# Antibody variants against ribosomal silencing factor RsfS

The target was ribosomal silencing factor RsfS from Bacteroidota.

Target sequence: MTRLSKNAKILKTIIKAVQDKKGEHIVSLDLRKIHEAVSDFFIICQASSTTQVKAIADEIEHQVKEETGENPYRHEGQQAAQWILIDYVNVVVHIMQPETRKFYRLEEMWSDAPMTEHNL

Starting antibody Fv, with its heavy chain (HC) and light chain (LC) each numbered sequentially: VH: QVQLQQSGPRLVRPSQTLSLTCAISGDLRYPNLSPWSWIRQSPSRGLEWLGRTYLRNSWQNDYAVSVKSRITVNPDTSRNQFTLQLNSVTPEDTALYYCARTTIAREAGALDYWGQGTLVTVSS VL: QSALTQPASVSGSPGQSITISCTGTSSDIKYDNFVTWYQQHPDKAPKVLLYYVNYRASGVSSRFSGSKSGNTASLTISGLQAEDQADYHCSSIDSNDKSVFGGGTKLTVL

The two are predicted to dock like this:
């Protein structure tokens, strides 16, 4: 299994799409050395309204398709849009409202995974 | 498609430990992202949430206050199983026991998948 | 003792609408949008009807709708049908992040 590079185009594209739609508290988790991890990276961000969560998700899928030609393996949560998950296999994107993010605390799942902030 | 299959004894004597296992099969793409829960149901108490287990740095448990001193929920990720142990049972612990799981990207209280249920009778 | 209060029973005739209430305190419903409704037929496990207050699970009829005002959530069943006769439960997450259930409501279709 080939590990995704930390400088991969898909990661940069996702982060840019989130930033373009004013997503907040953007972090990436590098899971490549975590034995139990289901992907190489998580990207986690938030937005205060379901409309903005959906807009961020739509923008990610649009830009990733344009820049890499990839469609997601699966996506979840589009109807309620309080947590949308977009699974590109080697990277999983989580776009969450703040209350949902606070409850799940996905960035705390593996304490030894390097975390990078992409705000500002 | 996720399926939950329960196993364990249906009769337990007072003061002993009730032990139930919930086996998970189907699509387990994100096995650790959603919590696993145990619920019981009796005519006198209705549905009663007993606890959940979830991964935050290490496996964590939240337990209902009513059973906190007696309950343990243990994951067994190598077998895709979760075990409920309830110590020092009394006849008031007689109930239909369920394991349940939330679909990813939903509120944690939205238990989309339920095991078939195990009626446990506690009597001498 | 249930943290969320539901009426013990509700009845209606076919074709009517009925509403089942679910009331807690702010400490019983920590997250404004974490309300789930379940339908339970005899001898079966509960099945999710609504999540996030008013979003229907896959395969659930549009006759089922939800709303919330303050700490009171409501399940409305329009166009009541015989197969709607069941127990209905609400649930939420409390201030300690623990799940709580309502006492349940038995719906009788007359």
């Amino acid at each position: 299994m080939t590990r995704l590079s930390k400088n991969a185009k898909i990661l940069k594209t996702i982060i840019k799409a989130v930033q373009d739609k004013k997503g907040e508290h953007i972090v990436s988790l590098d899971l490549r050395k975590i034995h139990e991890a289901v992907s190489d990276f998580f990207i986690i961000c938030q937005a205060s309204s379901t409309t903005q969560v959906k807009a961020i998700a739509d923008e990610i899928e649009h830009q990733v398709k344009e820049e890499t030609g990839e469609n997601p393996y699966r996506h979840e949560g589009q109807q309620a849009a309080q947590w949308i998950l977009i699974d590109y296999v080697n990277v999983v994107v989580h776009i969450m409202q703040p209350e949902t993010r606070k409850f799940y605390r996905l960035e705390e799942m593996w304490s030894d995974a390097p975390m990078t902030e992409h705000n500002l | 498609q996720v399926q939950l299959q329960q196993s364990g004894p249906r009769l337990v004597r007072p003061s002993q430990t009730l032990s139930l296992t919930c086996a998970i099969s189907g699509d387990l793409r994100y096995p650790n992202l959603s919590p696993w829960s145990w619920i019981r149901q009796s005519p006198s108490r209705g549905l009663e949430w007993l606890g959940r287990t979830y991964l935050r740095n290490s496996w964590q448990n939240d337990y209902a206050v009513s059973v906190k001193s007696r309950i343990t929920v243990n994951p067994d990720t190598s077998r895709n199983q979760f075990t409920l142990q309830l110590n020092s049972v009394t006849p008031e612990d007689t109930a239909l026991y369920y394991c349940a799981r939330t679909t990813i990207a939903r509120e944690a209280g939205a238990l989309d998948y339920w095991g078939q249920g195990t009626l446990v009778t506690v009597s001498s | 003792q249930s943290a969320l209060t539901q009426p013990a029973s509700v009845s209606g005739s076919p074709g009517q609408s009925i509403t089942i209430s679910c009331t807690g305190t702010s400490s019983d419903i920590k997250y404004d949008n974490f309300v789930t409704w379940y339908q339970q037929h005899p001898d079966k496990a509960p099945k999710v009807l609504l999540y996030y207050v008013n979003y229907r699970a896959s395969g659930v009829s549009s006759r089922f709708s939800g709303s919330k005002s303050g700490n009171t959530a409501s399940l409305t069943i329009s166009g009541l049908q015989a197969e709607d006769q069941a127990d209905y439960h609400c649930s939420s997450i409390d201030s300690n992040d623990k799940s709580v259930f309502g006492g349940g409501t038995k719906l009788t279709v007359l």

All structures and binding changes described here were predicted by a computational model, and none was observed experimentally.

## CDR-H1 and the surface around target Asp87

Trial 1 made the change HC Y30N in the starting design and was predicted to weaken binding greatly. HC Tyr30 had rested against target Arg74, Leu85, Asp87 and Val92 while hydrogen-bonding to Asp87. The asparagine variant could not be placed reliably on the target, so its contacts were unknown. A short amide probably could not both cover this partly hydrophobic surface and reach the aspartate.

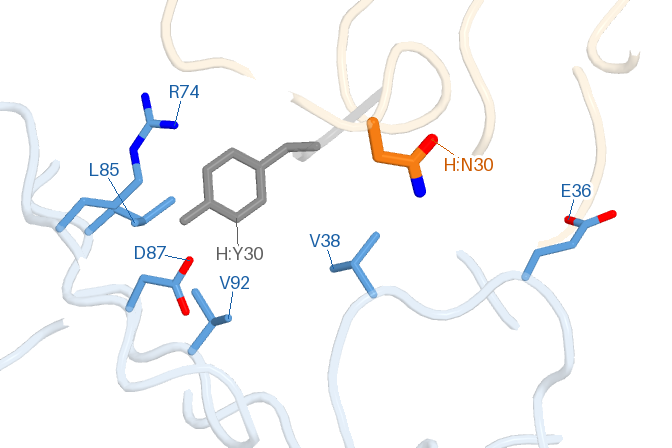
HC Y30N overlaid on the earlier pose near target Arg74, Leu85, Asp87 and Val92, with the old side chain gray, the new one orange and target residues blue. In every panel, a dashed line is a polar contact in that particular model; the discussion ignores those that don't recur across predictions.

Trial 2, HC R29Y, was predicted to diminish binding sharply. HC Arg29 had formed a salt bridge with target Asp87, hydrogen-bonded to the backbone of Val38 and Val89, and leaned on Val38. With tyrosine, no dependable binding arrangement emerged. The likely cause was loss of the guanidinium group, which supplies a positive charge and donates hydrogen bonds in several directions.

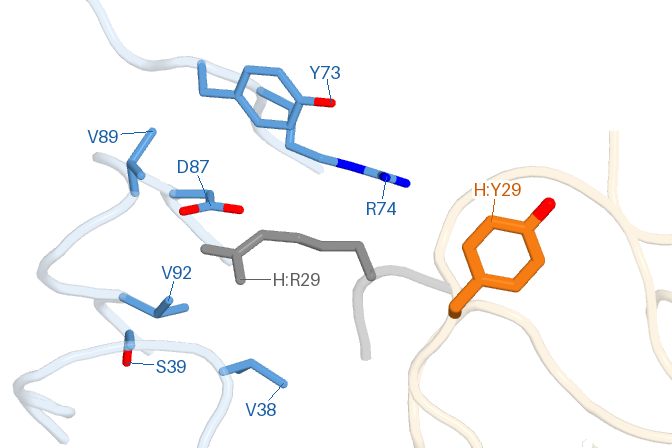
HC R29Y overlaid on the earlier pose, with target Val38, Arg74, Asp87 and Val89.

In trial 3, HC Y30D was predicted to weaken binding severely, and the pose was again uncertain. Aspartate removed the ring that had covered target Leu85 and Val92. In the original pose, it would also have put a negative charge near target Asp87, which may have added repulsion. The starting design remained the current lead.

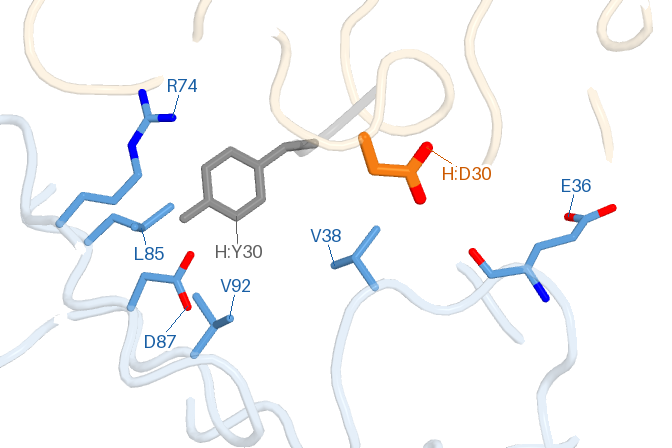
HC Y30D superimposed on the earlier pose, beside target Arg74, Leu85, Asp87 and Val92.

## CDR-H2 and target Tyr104 to Asp112

Trial 4 introduced HC N57V, which was predicted to diminish binding. HC Asn57 had made backbone-to-backbone hydrogen bonds with target Glu108 and Met109, and had bonded to both the backbone and side chain of Ser111. Valine kept the Glu108 bond and lay against Glu108 and Ser111, but lost the bonds to Met109 and Ser111. Nonpolar contact appeared to be a poor substitute for that polar network.

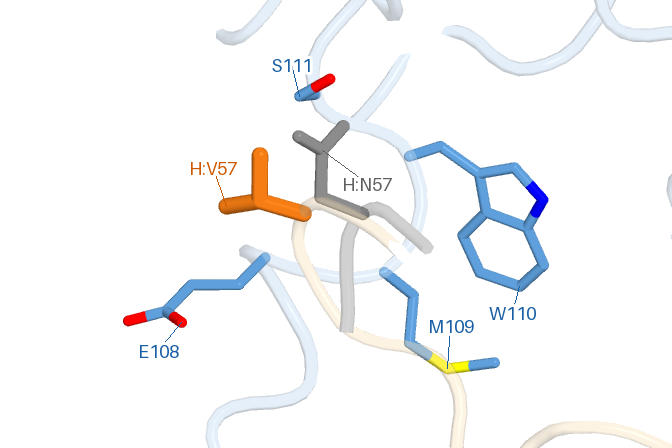
HC N57V with target Glu108, Met109, Trp110 and Ser111.

HC N57K, in trial 5, was predicted to weaken binding. Lysine retained the backbone bond to target Glu108 and reached Asp112, although without forming a salt bridge. The bonds to target Met109 and Ser111 disappeared, as they had with valine. Together, these changes suggested that the site suited a compact amide able to hydrogen-bond close to the main chain.

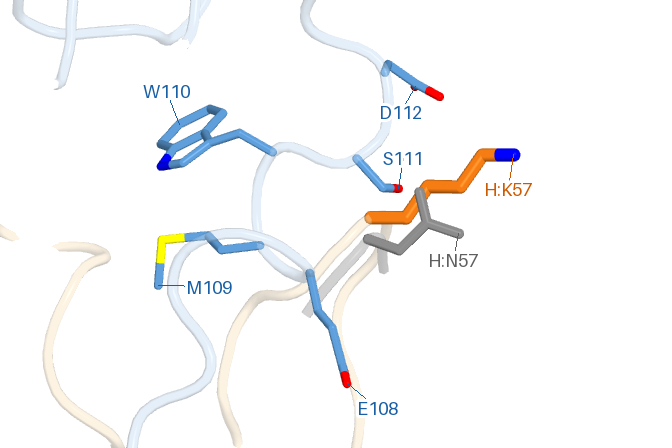
HC N57K alongside target Glu108, Met109, Ser111 and Asp112.

Trial 6 tested HC R56K, and binding was predicted to diminish greatly. HC Arg56 had hydrogen-bonded to the backbone of target Tyr104 and lain against Arg105 despite their shared charge. The lysine variant gave no trustworthy pose. Because the positive charge was preserved, the loss pointed to the shape and hydrogen bonding of arginine's flat guanidinium group.

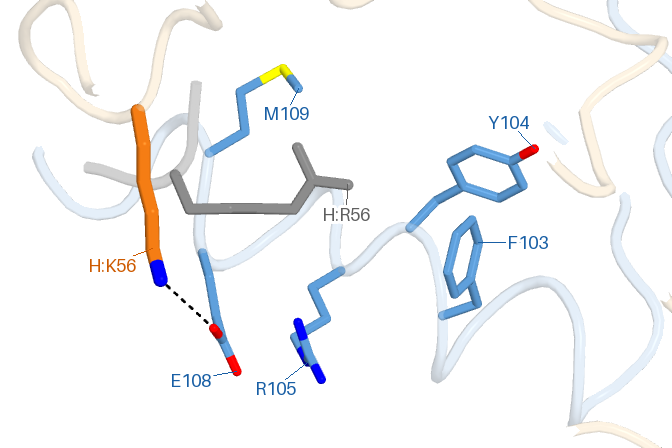
HC R56K near target Tyr104, Arg105, Glu108 and Met109.

## The HC loops across the target's strands, loops and helices

With HC Y30M in trial 7, binding was predicted to weaken greatly. Methionine could in principle have offered hydrophobic contact to target Leu85 and Val92, but it lacked the hydroxyl for bonding to Asp87, and the complex could not be modelled with confidence. Amide, acidic and hydrophobic replacements had now all fared poorly, suggesting a need for tyrosine's ring, its hydroxyl or both.

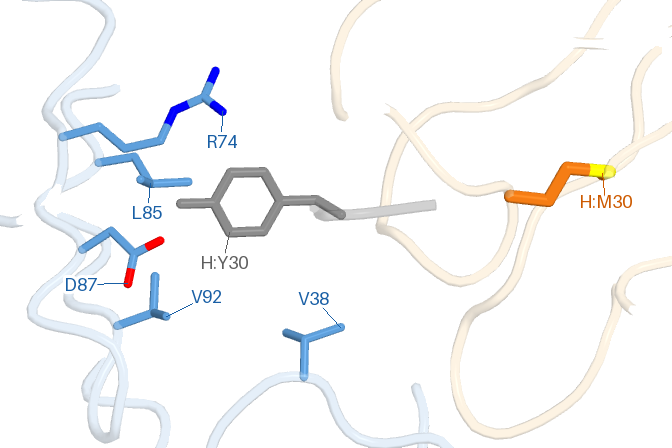
HC Y30M overlaid on the earlier pose, among target Arg74, Leu85, Asp87 and Val92.

Trial 8 placed HC R106E in CDR-H3 and was predicted to boost binding greatly. HC Arg106 had contributed only a hydrogen bond from its backbone to target Tyr104. Glutamate instead settled against target Gly77 and Gln79 and hydrogen-bonded to the backbone of Gln78, Gln79 and Ala80. Nearby, the HC Thr103 backbone gained a bond to target Tyr104, and HC Ala108 replaced HC Ala105 against target Trp83.

A carboxylate is well suited to a loop's exposed backbone NH groups. However, the gain could also have come from removing a bulky, positive side chain that fitted poorly there. This variant became the current lead, and R106E was carried forward.

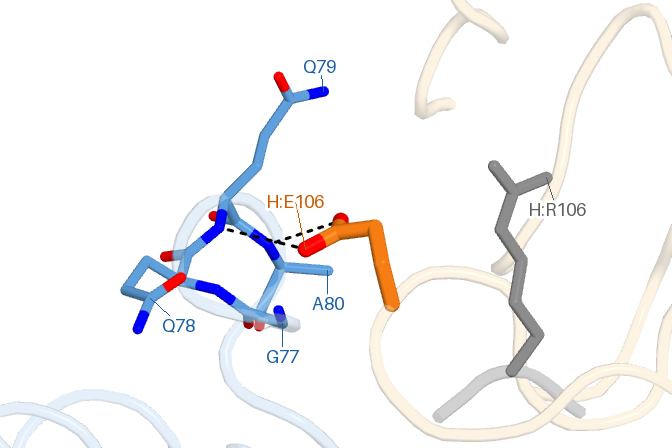
HC R106E with target Gly77, Gln78, Gln79 and Ala80, the old binder overlaid on the new pose.

Trial 9 made HC R29V in CDR-H1 of the current lead, a change predicted to diminish binding steeply. HC Arg29 had kept its bonds to target Val38, Asp87 and Val89, and now also touched Arg74. The valine variant had no reliable placement. Like tyrosine, valine could not supply the salt bridge, and its short nonpolar side chain offered no hydrogen bonds, which plausibly explained the loss.

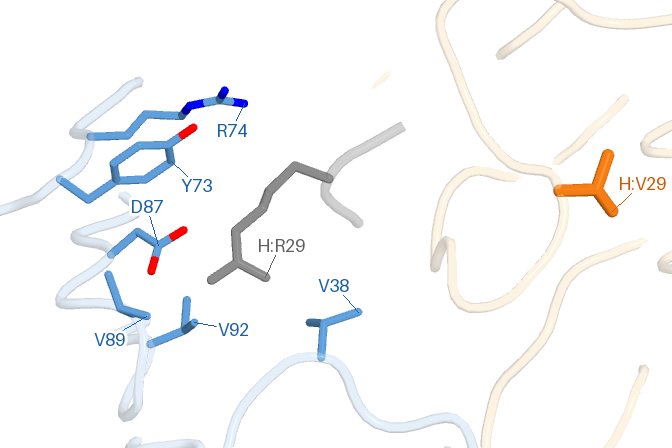
HC R29V superimposed on the earlier pose, near target Val38, Arg74, Asp87 and Val89.

In trial 10, the CDR-H2 change HC R56D was predicted to weaken binding. In the current lead, HC Arg56 had bonded to the backbone of target Tyr104 and Arg105 and rested against Arg105, Glu108 and Met109. Aspartate lost these contacts and sat near the similarly charged target Glu108. As with lysine, arginine's geometry seemed to matter more than charge alone. The contacts did not explain why lysine, tested in an earlier lead, had cost more.

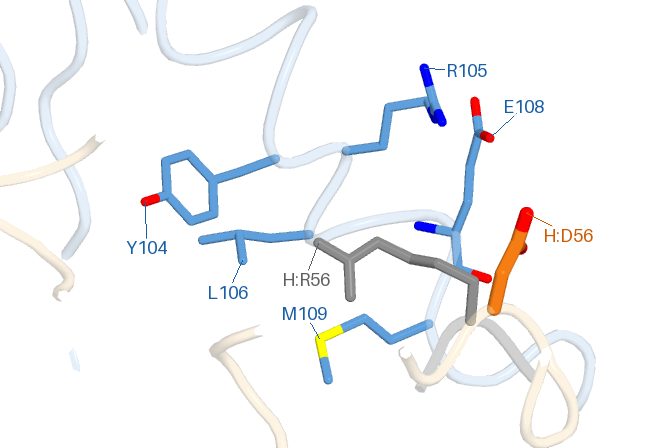
HC R56D beside target Tyr104, Arg105, Glu108 and Met109.

## CDR-H3, the target Gln79 loop and Tyr104

Trial 11, HC E106Q, was predicted to weaken binding sharply. Glutamine only grazed target Gly77 and made none of glutamate's bonds to the backbone of Gln78, Gln79 and Ala80. Elsewhere, HC Asn57 lost its bond to the target Ser111 backbone, and HC Thr103 lost its bond to target Tyr104. Contact with target Trp83 passed back from HC Ala108 to HC Ala105, while the LC Asp32 backbone gained a bond to target Glu99. Glutamine may have been costly because it kept glutamate's bulk without engaging the loop.

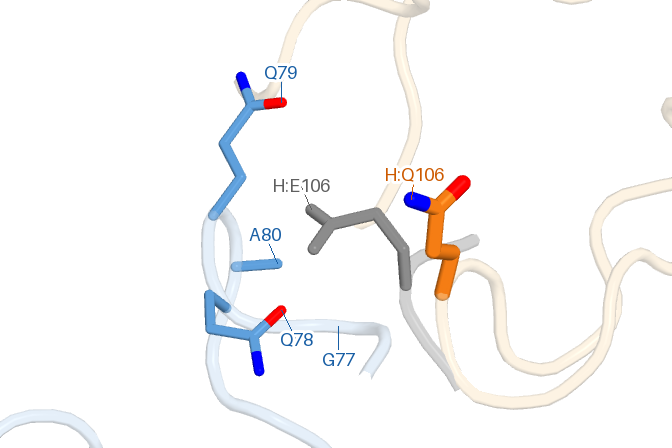
HC E106Q next to target Gly77, Gln78, Gln79 and Ala80.

Trial 12 introduced HC T103G, which was predicted to strengthen binding. Both threonine and glycine hydrogen-bonded through their backbone to target Tyr104, so the local contacts did not explain the gain. Farther away, LC Asn33 gained a hydrogen bond to target Thr100, and LC Asp32 gained a backbone bond to target Glu99, although their negative charges also drew close. Glycine's small size and flexibility may have let the loops settle differently. The current lead now carried both R106E and T103G.

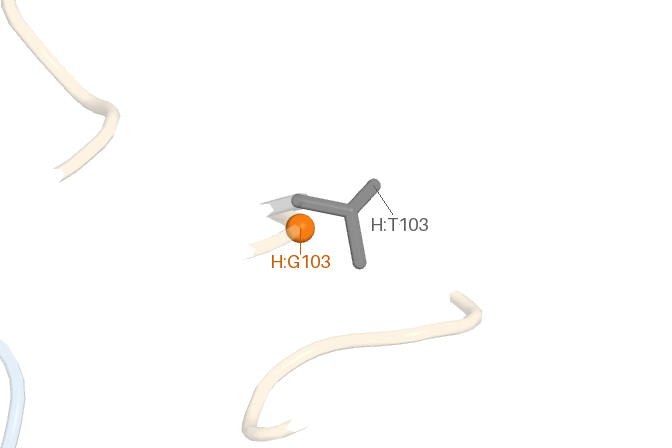
HC T103G, with no target residue close enough to be drawn.

For HC E106A in trial 13, predicted binding was about unchanged. Alanine gave up the hydrogen bonds to the target loop and scarcely reached Gly77, while LC Asn33 lost its bonds to target Gln82 and Thr100. In return, HC Ala105 met target Trp83 and Leu85, HC Ala108 met target Gln82, and the charge of LC Asp32 no longer lay close to that of target Glu99.

These shifts may have balanced out. Glutamate thus appeared dispensable, at least alongside HC Gly103: the position seemed to accept either a side chain that bonded to the loop or one small enough to let its neighbours pack. The current lead kept HC Glu106.

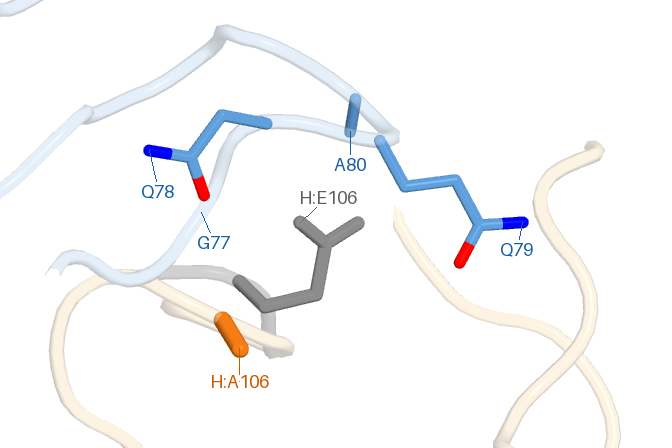
HC E106A with target Gly77, Gln78, Gln79 and Ala80.

## CDR-H3, CDR-H2 and the target's aromatic residues

Trial 14 tested HC T102F and was predicted to leave binding much as it was. HC Thr102 had only brushed target Tyr104, whereas phenylalanine lay against target Phe103. Aromatic rings often pair well, but LC residues already contacted this one, so another partner may have added little. The change was not kept.

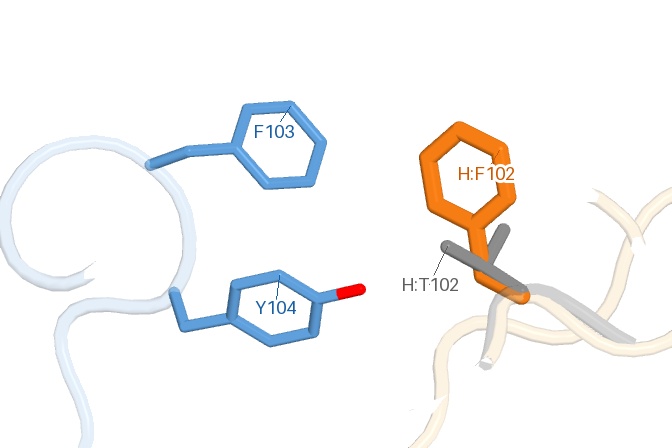
HC T102F near target Phe103 and Tyr104.

HC L55I, in trial 15, was predicted neither to boost nor to diminish binding appreciably. This CDR-H2 leucine had rested on target Trp110, while isoleucine made only a glancing contact with Met109. The tryptophan contact therefore seemed to contribute little. The current lead retained leucine.

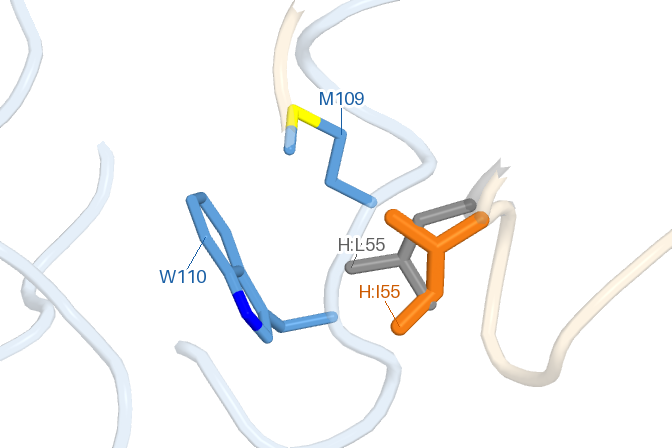
HC L55I beside target Met109 and Trp110.

In trial 16, HC A105H left predicted binding essentially level. This CDR-H3 alanine had touched target Glu76, and histidine extended that contact to Trp83 and Leu85. The cost of burying a polar ring may have offset the extra packing, though the contacts alone did not settle this. Alanine stayed.

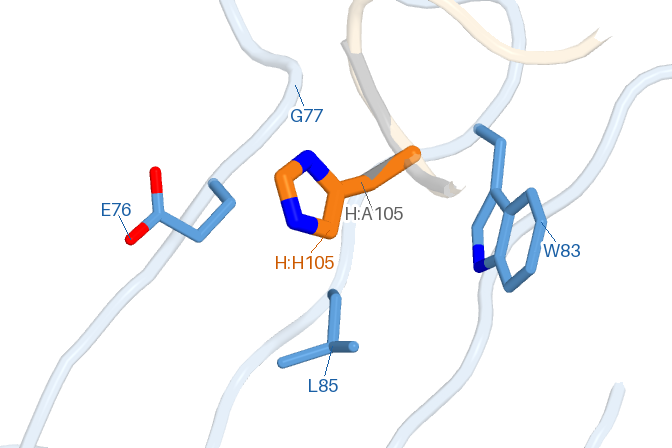
HC A105H among target Glu76, Gly77, Trp83 and Leu85.

## The whole interface

The best design overall carried HC T103G and HC R106E. Together they were predicted to strengthen binding greatly over the start, and the interface was modelled with confidence.

Final design: VH: QVQLQQSGPRLVRPSQTLSLTCAISGDLRYPNLSPWSWIRQSPSRGLEWLGRTYLRNSWQNDYAVSVKSRITVNPDTSRNQFTLQLNSVTPEDTALYYCARTGIAEEAGALDYWGQGTLVTVSS VL: QSALTQPASVSGSPGQSITISCTGTSSDIKYDNFVTWYQQHPDKAPKVLLYYVNYRASGVSSRFSGSKSGNTASLTISGLQAEDQADYHCSSIDSNDKSVFGGGTKLTVL

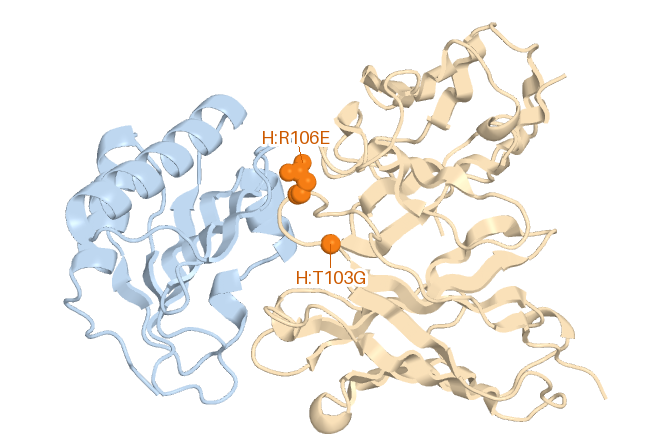
The final complex, with the target pale blue, the binder pale orange and the changes HC T103G and R106E as orange spheres.

The predictions favored a binder that met this target's backbone and polar side chains with well-placed hydrogen bonds. Around target Asp87, they called for arginine at HC 29 to make the salt bridge and backbone bonds, and tyrosine at HC 30 to combine a hydrogen bond with coverage of Leu85 and Val92. Along target Tyr104 to Ser111, they favored arginine at HC 56 and asparagine at HC 57. Every replacement tried at these positions was predicted to weaken binding, even lysine for arginine.

In CDR-H3, the predictions preferred glycine to threonine at HC 103. At HC 106, facing the target Gln79 loop, they favored glutamate, accepted alanine in the glycine-bearing design, and argued against arginine and glutamine. LC Tyr31, Phe34, Ile93 and Asp97 surrounded target Phe103, and LC Tyr52 and Tyr55 met target Ala80, but no trial tested their importance. Larger rings at HC 102 and 105 added contact without predicted benefit. Overall, the predictions favored preserving the CDR-H1 and CDR-H2 anchors and avoiding long side chains at HC 106 that could not bond to the facing loop.